Substitutions in a minibinder against a Streptomyces anti-anti-sigma factor

The target, an anti-anti-sigma factor from an unclassified Streptomyces: MTTMPPSPFSLSVETRGTAVAVHVEGDLDYLTSRELLDTVTVALTRRHAARHPVAGIRLDFSRLRSVDSSGLSALLRIRRLADEAGLALHLDERPAVLERLLDMTGTLELLTSPPGNVSLPEETTGPGR

The starting binder, 63 residues in three helices: ARETYRLLKIFWQDFKDELVDDAPEDESMGADTDREGDEKAFDRKVEAIRKKMQSALRKWLAA

Structure prediction before any mutation:
């Protein structure tokens, strides 16, 4: 009897200038969300170790087929990672399934806006100022 | 609006369950009821859930 191949899920990482780009293909769900999060984490660790820190993370969803609450959880954890590292996060090429999820939950702004902490210049009271 | 409210309620519960070890701190259930009302009542319920979710997530992200 022939066996059917499993549904493919694929991640590829590339560097675009000062950005780490991760291309997501397939279903982003409870089975695959940890893989995405791990891939981003490893990519950032490698760049830090090479003393070439990045300015941003780009997640490309042009080949994304589906996403559910587990996928959204992973995106929010990646948003948190980016904020902690001082990196911009971009969600590129969002298909309708992702757009609808983000719109229904009201999370688009949280995931696509600049980091939540406002970069206020501290009063430069300097030494003895 | 009624269908959106039901779906968002289910989604919010599933989402919180997935974050249980790292869940947003504001897990107040609120006084949401399943009583049927007019469409404006459900629109308000949808917006209330979105606002609570956004508020909790902003705190979780900033923590």
């Amino acid at each position: 009897m022939t066996t059917m191949p499993p549904s493919p899920f694929s991640l590829s990482v590339e560097t675009r200038g000062t950005a780490v780009a991760v291309h997501v293909e397939g279903d982003l769900d409870y089975l695959t969300s940890r893989e995405l999060l791990d891939t981003v984490t490893v990519a950032l660790t490698r760049r830090h170790a090479a003393r070439h820190p990045v300015a941003g993370i780009r997640l490309d969803f042009s080949r994304l087929r589906s996403v559910d609450s587990s996928g959204l959880s992973a995106l929010l954890r990646i948003r948190r990672l980016a904020d902690e590292a001082g990196l911009a996060l971009h969600l590129d090429e969002r298909p309708a399934v992702l757009e609808r999820l983000l719109d229904m939950t009201g999370t688009l702004e949280l995931l696509t806006s600049p980091p939540g902490n406002v970069s206020l210049p501290e009063e430069t009271t300097g030494p003895g100022r | 609006a009624r269908e959106t409210y039901r779906l968002l309620k289910i989604f919010w519960q599933d989402f919180k369950d997935e974050l249980v070890d790292d869940a947003p701190e504001d897990e107040s259930m609120g006084a949401d009821t399943d009583r049927e009302g007019d469409e404006k009542a459900f629109d308000r319920k949808v917006e209330a859930i979105r606002k609570k979710m956004q508020s909790a997530l902003r705190k979780w992200l900033a923590a």

The site is mostly helical. One stretch of the target carries Ser69, Leu72, Ser73 and Leu76, followed by Arg77, Arg79 and Arg80, and another carries Leu101, Met104, Thr105, Gly106 and Leu110. The starting binder meets them with its first and third helices.

Every verdict on binding here is computed from predicted structures, and nothing is measured. Each mutant is made from the parent, meaning the best design so far, and compared with it.

Is aspartate in place of Leu61 something I'd regret ordering, binding-wise?

Prediction: Probably; modelled binding gets worse. Leu61, in the binder's third helix, rests against target Arg79, Arg80 and Leu110. The mutant cannot be placed reliably on the target, so its contacts are unknown. An acid might seem suited to the arginines, but their hydrocarbon stems and Leu110 apparently favor a nonpolar partner.

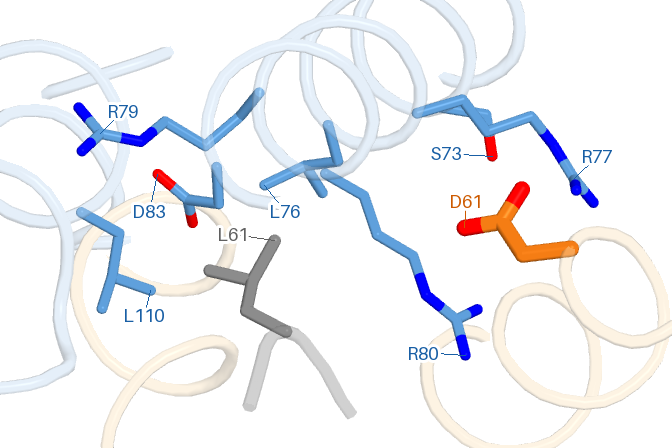
Aspartate (orange) in place of Leu61 (gray), laid onto the parent's pose, with target residues including Arg79, Arg80 and Leu110 in blue. Only one of the repeated predictions is pictured each time, with dashes for its possible hydrogen bonds; some don't hold up in repeat predictions, and the text doesn't count them.

How do glutamines in place of both Glu18 and Trp60 change affinity for the target?

Prediction: They probably lower it. In the parent, Glu18 only grazes target Ser70, Ser73 and Arg77, whereas Trp60 lies against Leu76, Arg77 and Arg80. Losing that broad ring is a plausible cause, but the substitutions come together and the mutant's position on the target is uncertain.

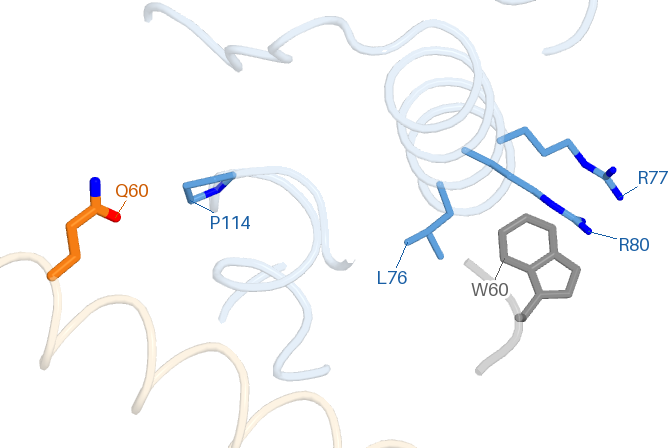
Glutamine in place of Trp60, laid onto the parent's pose near target Leu76, Arg77 and Arg80.

Is leucine in place of Asp26 a gain-of-affinity substitution?

Prediction: Yes, computed affinity improves, and this mutant becomes the parent. Position 26, in the second helix, has no lasting contact with the target before or after. Elsewhere, binder Glu3 and Thr4 pick up target Met104 as Leu8 leaves it, Phe11 trades target Leu101 for Leu76, and Phe15 loses target Leu72. The effect may therefore be indirect, through the seating of the first helix.

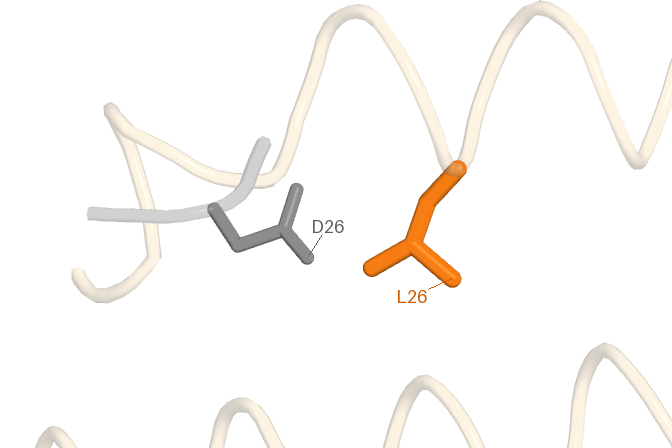
Leucine in place of Asp26, with the old binder laid onto the new pose and no target residue close enough to draw.

Can you say whether valine in place of Ile10 raises binding?

Prediction: It doesn't; modelled binding is about flat, so isoleucine stays. From the first helix, Ile10 brushes target Ser69, and valine settles against it more fully. Meanwhile binder Phe15 loses touch with target Leu76. These shifts may offset each other, or simply matter little.

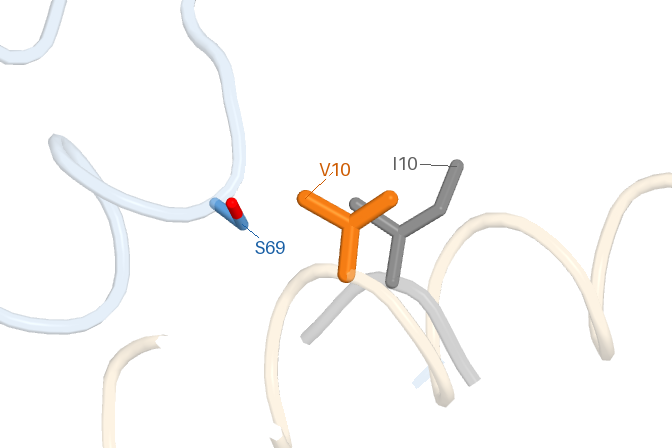
Valine in place of Ile10, beside target Ser69.

In which direction does leucine in place of Phe11 shift affinity for the target?

Prediction: Upward; affinity likely rises a great deal, and Leu11 is carried forward. The parent's phenylalanine, in the first helix, contacts target Leu72 and Leu76, while leucine contacts Leu72 and Ser73. Binder Trp60 also gains a backbone hydrogen bond with target Arg80. A smaller side chain that is still hydrophobic may let both contacting helices sit better.

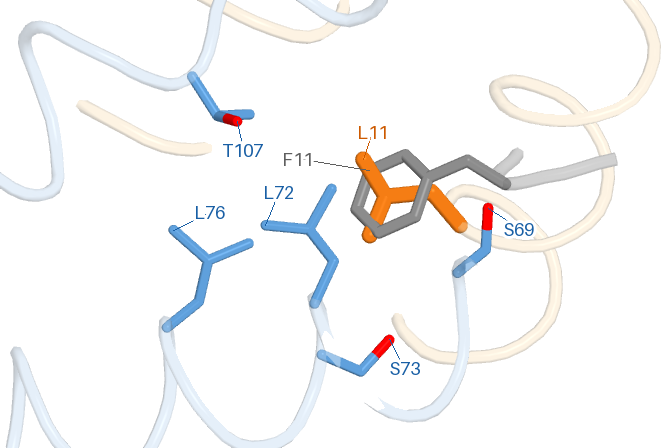
Leucine in place of Phe11, with target residues including Leu72, Ser73 and Leu76.

Does serine in place of Ala1 reduce the binder's affinity for the target?

Prediction: No, it raises the expected affinity, and Ser1 joins the parent. Neither residue keeps any contact with the target from the binder's amino terminus, so the contacts do not explain the gain.

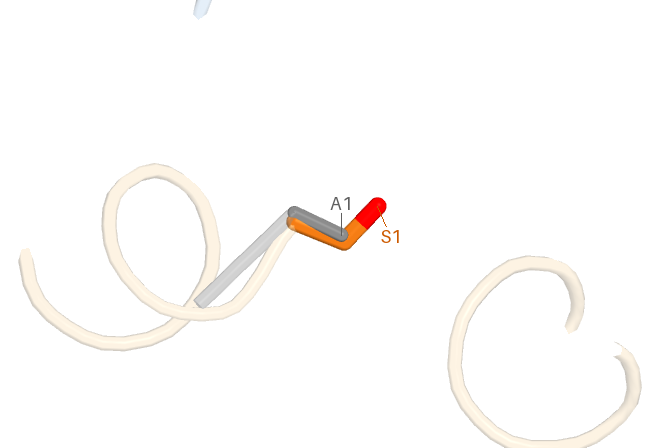
Serine in place of Ala1, with no target residue near enough to show.

Would I regret ordering glutamate in place of Trp60?

Prediction: Probably; computed binding gets much worse. Trp60, near the end of the third helix, covers target Leu76, Arg77 and Arg80 and has its backbone hydrogen bond with Arg80. The mutant has no dependable bound arrangement. As at position 61, a negative charge near arginines seems a poor exchange for nonpolar surface.

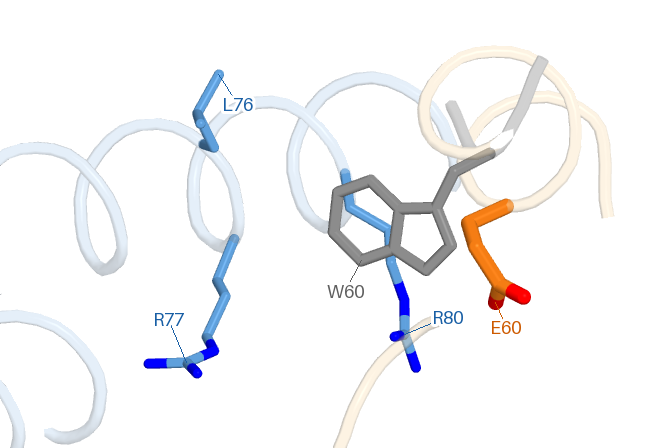
Glutamate in place of Trp60, with target Leu76, Arg77 and Arg80.

How does arginine in place of Phe15 change affinity for the target?

Prediction: It probably lowers it sharply. In this parent, Phe15 reaches from the first helix to target Ser73, Leu76 and Arg77. Arginine still touches Leu76 and makes a hydrogen bond to the backbone of Ser73, but it brings a positive charge close to Arg77. Binder Asp14 also loses its contact with target Ser73 and its backbone hydrogen bond with Arg77. Repulsion between the arginines likely contributes to the drop.

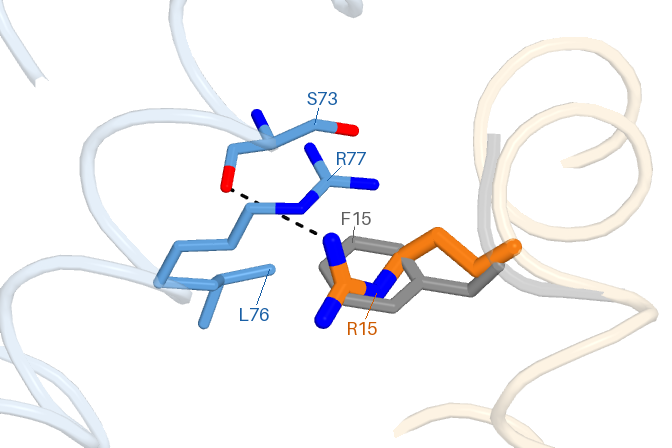
Arginine in place of Phe15, with the old binder laid onto the new pose beside target Ser73, Leu76 and Arg77.

Is histidine in place of Phe15 a gain-of-affinity substitution?

Prediction: No, modelled affinity is about unchanged, and the parent keeps Phe15. Histidine retains the packing against target Ser73 and Leu76, gives up Arg77, and adds a hydrogen bond to Ser73. Its flat, usually uncharged ring appears to do much of the work of phenylalanine, with the new bond perhaps making up the rest.

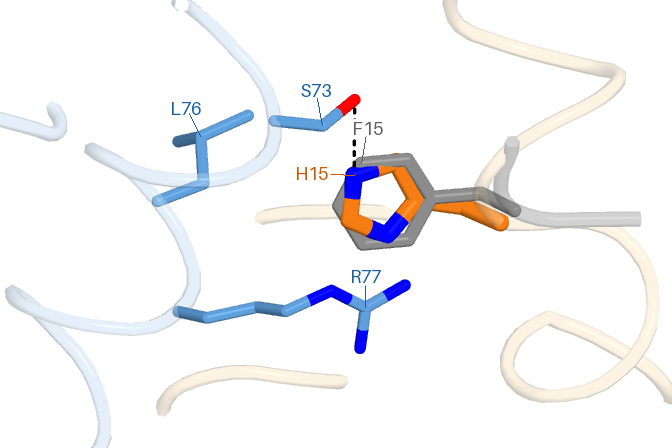
Histidine in place of Phe15, with target Ser73, Leu76 and Arg77.

Can you say whether glutamate in place of Ala31, together with leucine in place of Val46, raises binding?

Prediction: It doesn't; the pair lowers computed binding greatly. These positions, in the second and third helices, have no persistent target contact in either design. A disturbance of the binder's own fold is conceivable, but the contacts offer no explanation and neither substitution can be singled out.

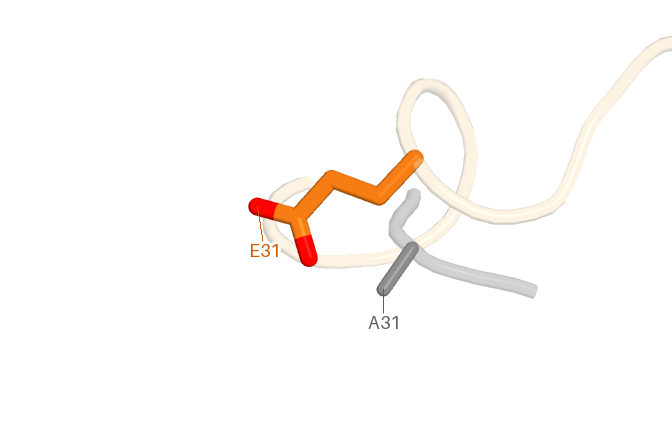
Glutamate in place of Ala31, with the old binder laid onto the new pose and no target residue in range.

Which way does leucine in place of Phe15 shift affinity for the target?

Prediction: Downward; affinity likely drops. Leucine keeps target Ser73 but loses Leu76 and Arg77, and binder Asp14 no longer leans on Ser73. Taken with the histidine and arginine mutants, this suggests that position 15 needs the shape of an aromatic ring more than hydrophobicity alone.

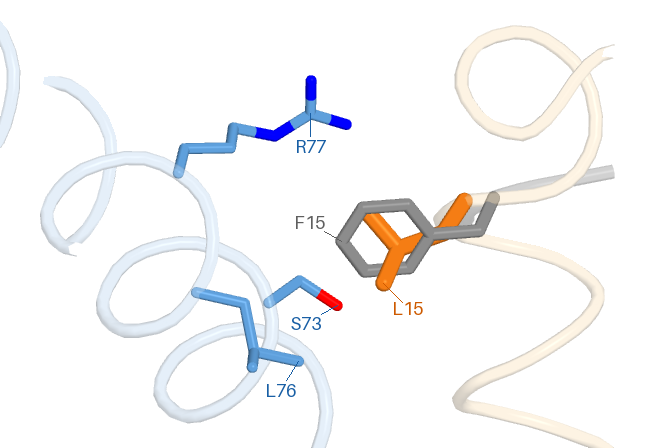
Leucine in place of Phe15, with target Ser73, Leu76 and Arg77.

Do glutamate in place of Arg44 and valine in place of Ile49 together reduce the binder's affinity for the target?

Prediction: Yes, they are expected to reduce it by a wide margin. Both positions lie in the third helix, and neither engages the target consistently before or after. Farther along that helix, Trp60 loses its backbone hydrogen bond with target Arg80. The charge reversal, the smaller side chain or both may unsettle the helix, though the contacts leave the cause open.

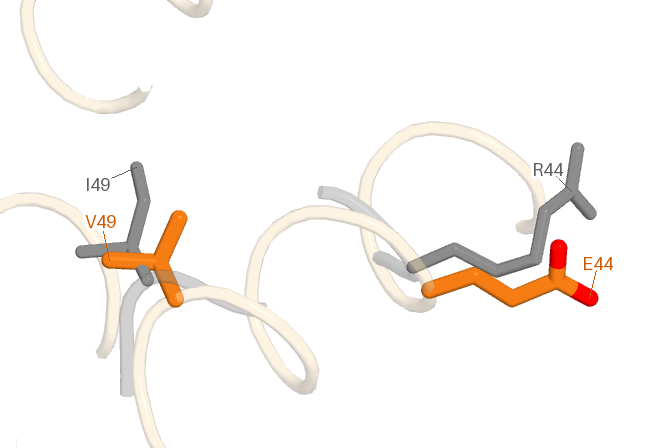
Glutamate in place of Arg44 and valine in place of Ile49, with no target residue close enough to draw.

Are leucine in place of Ile10 and lysine in place of Ala63 a pair I'd regret ordering?

Prediction: No, the pair improves modelled binding, and both pass into the parent. Leu10 sits against target Ser69, as Ile10 does by this stage. At the binder's carboxyl terminus, Lys63 only skims target Arg80, just as alanine does. These unchanged contacts neither explain the gain nor assign it to one substitution.

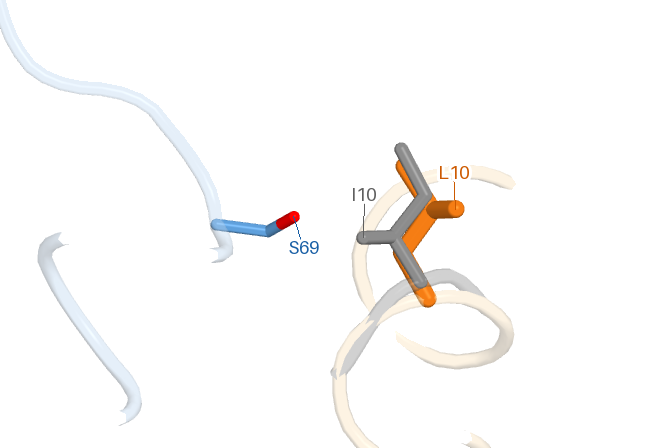
Leucine in place of Ile10, beside target Ser69.

How do glutamine in place of Glu18 and valine in place of Arg58 change affinity for the target?

Prediction: They probably lower it. In the current parent, Glu18 in the first helix forms a salt bridge with target Arg77, and Arg58 in the third forms one with target Glu109 while touching Leu110. Both bridges disappear. Gln18 hardly reaches Arg77, Val58 contacts target Leu110 and Val118, and binder Leu11 gains target Leu76. The added nonpolar contacts apparently fail to compensate, although this mutant cannot separate the two substitutions.

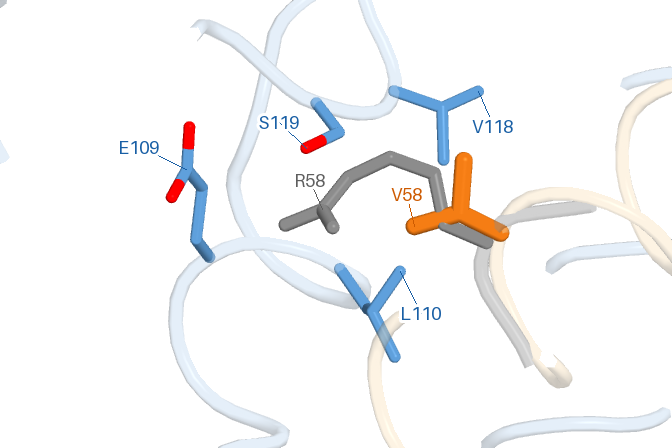
Valine in place of Arg58, with target Glu109, Leu110, Val118 and Ser119.

Is valine in place of Glu18 a gain-of-affinity substitution?

Prediction: No, computed affinity is about the same, and Glu18 stays. Valine gives up the salt bridge with target Arg77 and makes no regular contact instead. The bridge thus looks dispensable, as those exposed to water often are. That casts suspicion on the loss of Arg58 in the previous mutant, though only indirectly, since position 18 holds glutamine there.

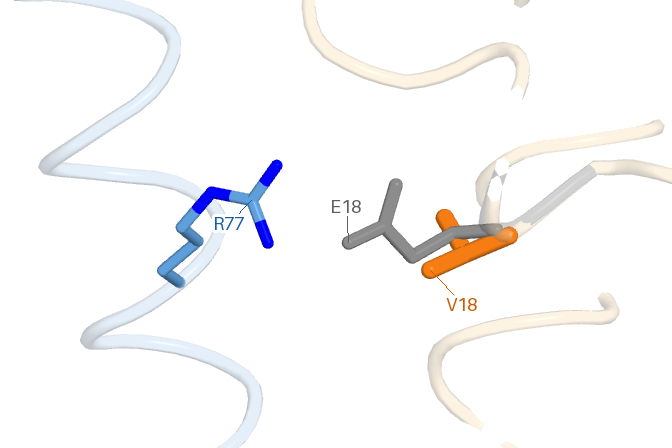
Valine in place of Glu18, with target Arg77.

Can you say whether asparagine in place of Leu10 raises binding?

Prediction: It doesn't; expected binding is roughly flat, and the parent keeps Leu10. Leucine rests on target Ser69, while asparagine makes only glancing contact. Together with the earlier valine mutant at this position, that suggests little depends on the contact.

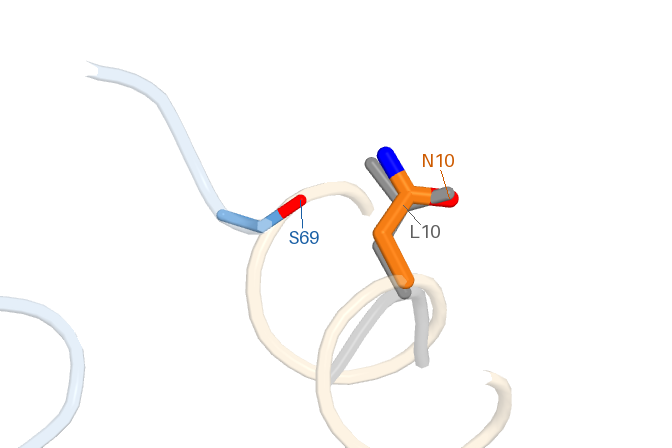
Asparagine in place of Leu10, beside target Ser69.

The best design overall carries Ser1, Leu10, Leu11, Leu26 and Lys63. It ranks far above the start in predicted binding, and its interface is modelled with confidence.

Its sequence: SRETYRLLKLLWQDFKDELVDDAPELESMGADTDREGDEKAFDRKVEAIRKKMQSALRKWLAK

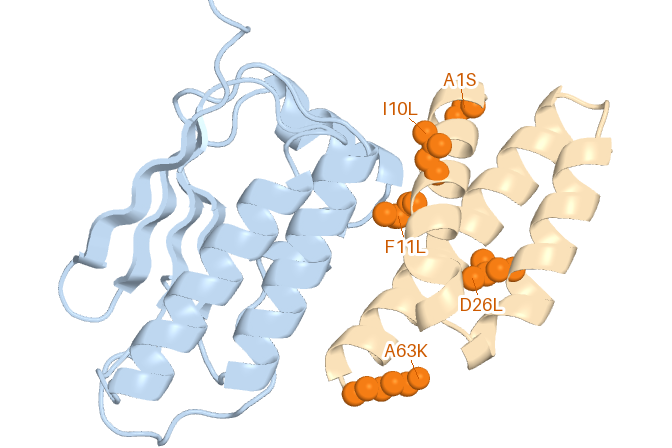
The whole final complex, with the target pale blue, the binder pale orange and the side chains that differ from the start as orange spheres.

What does this target want from a binder?

The predictions favor two helices presenting nonpolar side chains of the right shape. On the binder's first helix, they strongly prefer leucine to phenylalanine at position 11, against target Leu72. At position 15, against target Ser73 and Leu76, they prefer a ring, either phenylalanine or histidine. On the third helix, they favor keeping Trp60 and Leu61 over the target's Leu76, Leu110 and neighboring arginines.

Other contacts in the final model are not tested singly. Binder Leu7 and Leu8 cover the target patch of Leu101, Met104 and Thr105, and Leu57 meets target Leu76 and Leu110. Binder Arg50 and Gln54 make hydrogen bonds to the target's backbone, and Asp14 makes one to target Ser73. Binder Glu3 pairs with target Arg100, and Arg58, probably worth keeping, with target Glu109. Positions 10 and 18 appear more forgiving.

The predictions disfavor acids at binder positions 60 and 61, despite the target's nearby positive charges, and arginine or leucine at 15. They also call for care away from the interface: Leu26 and Ser1 are favored, while Glu31 with Leu46, and Glu44 with Val49, are pairs to avoid.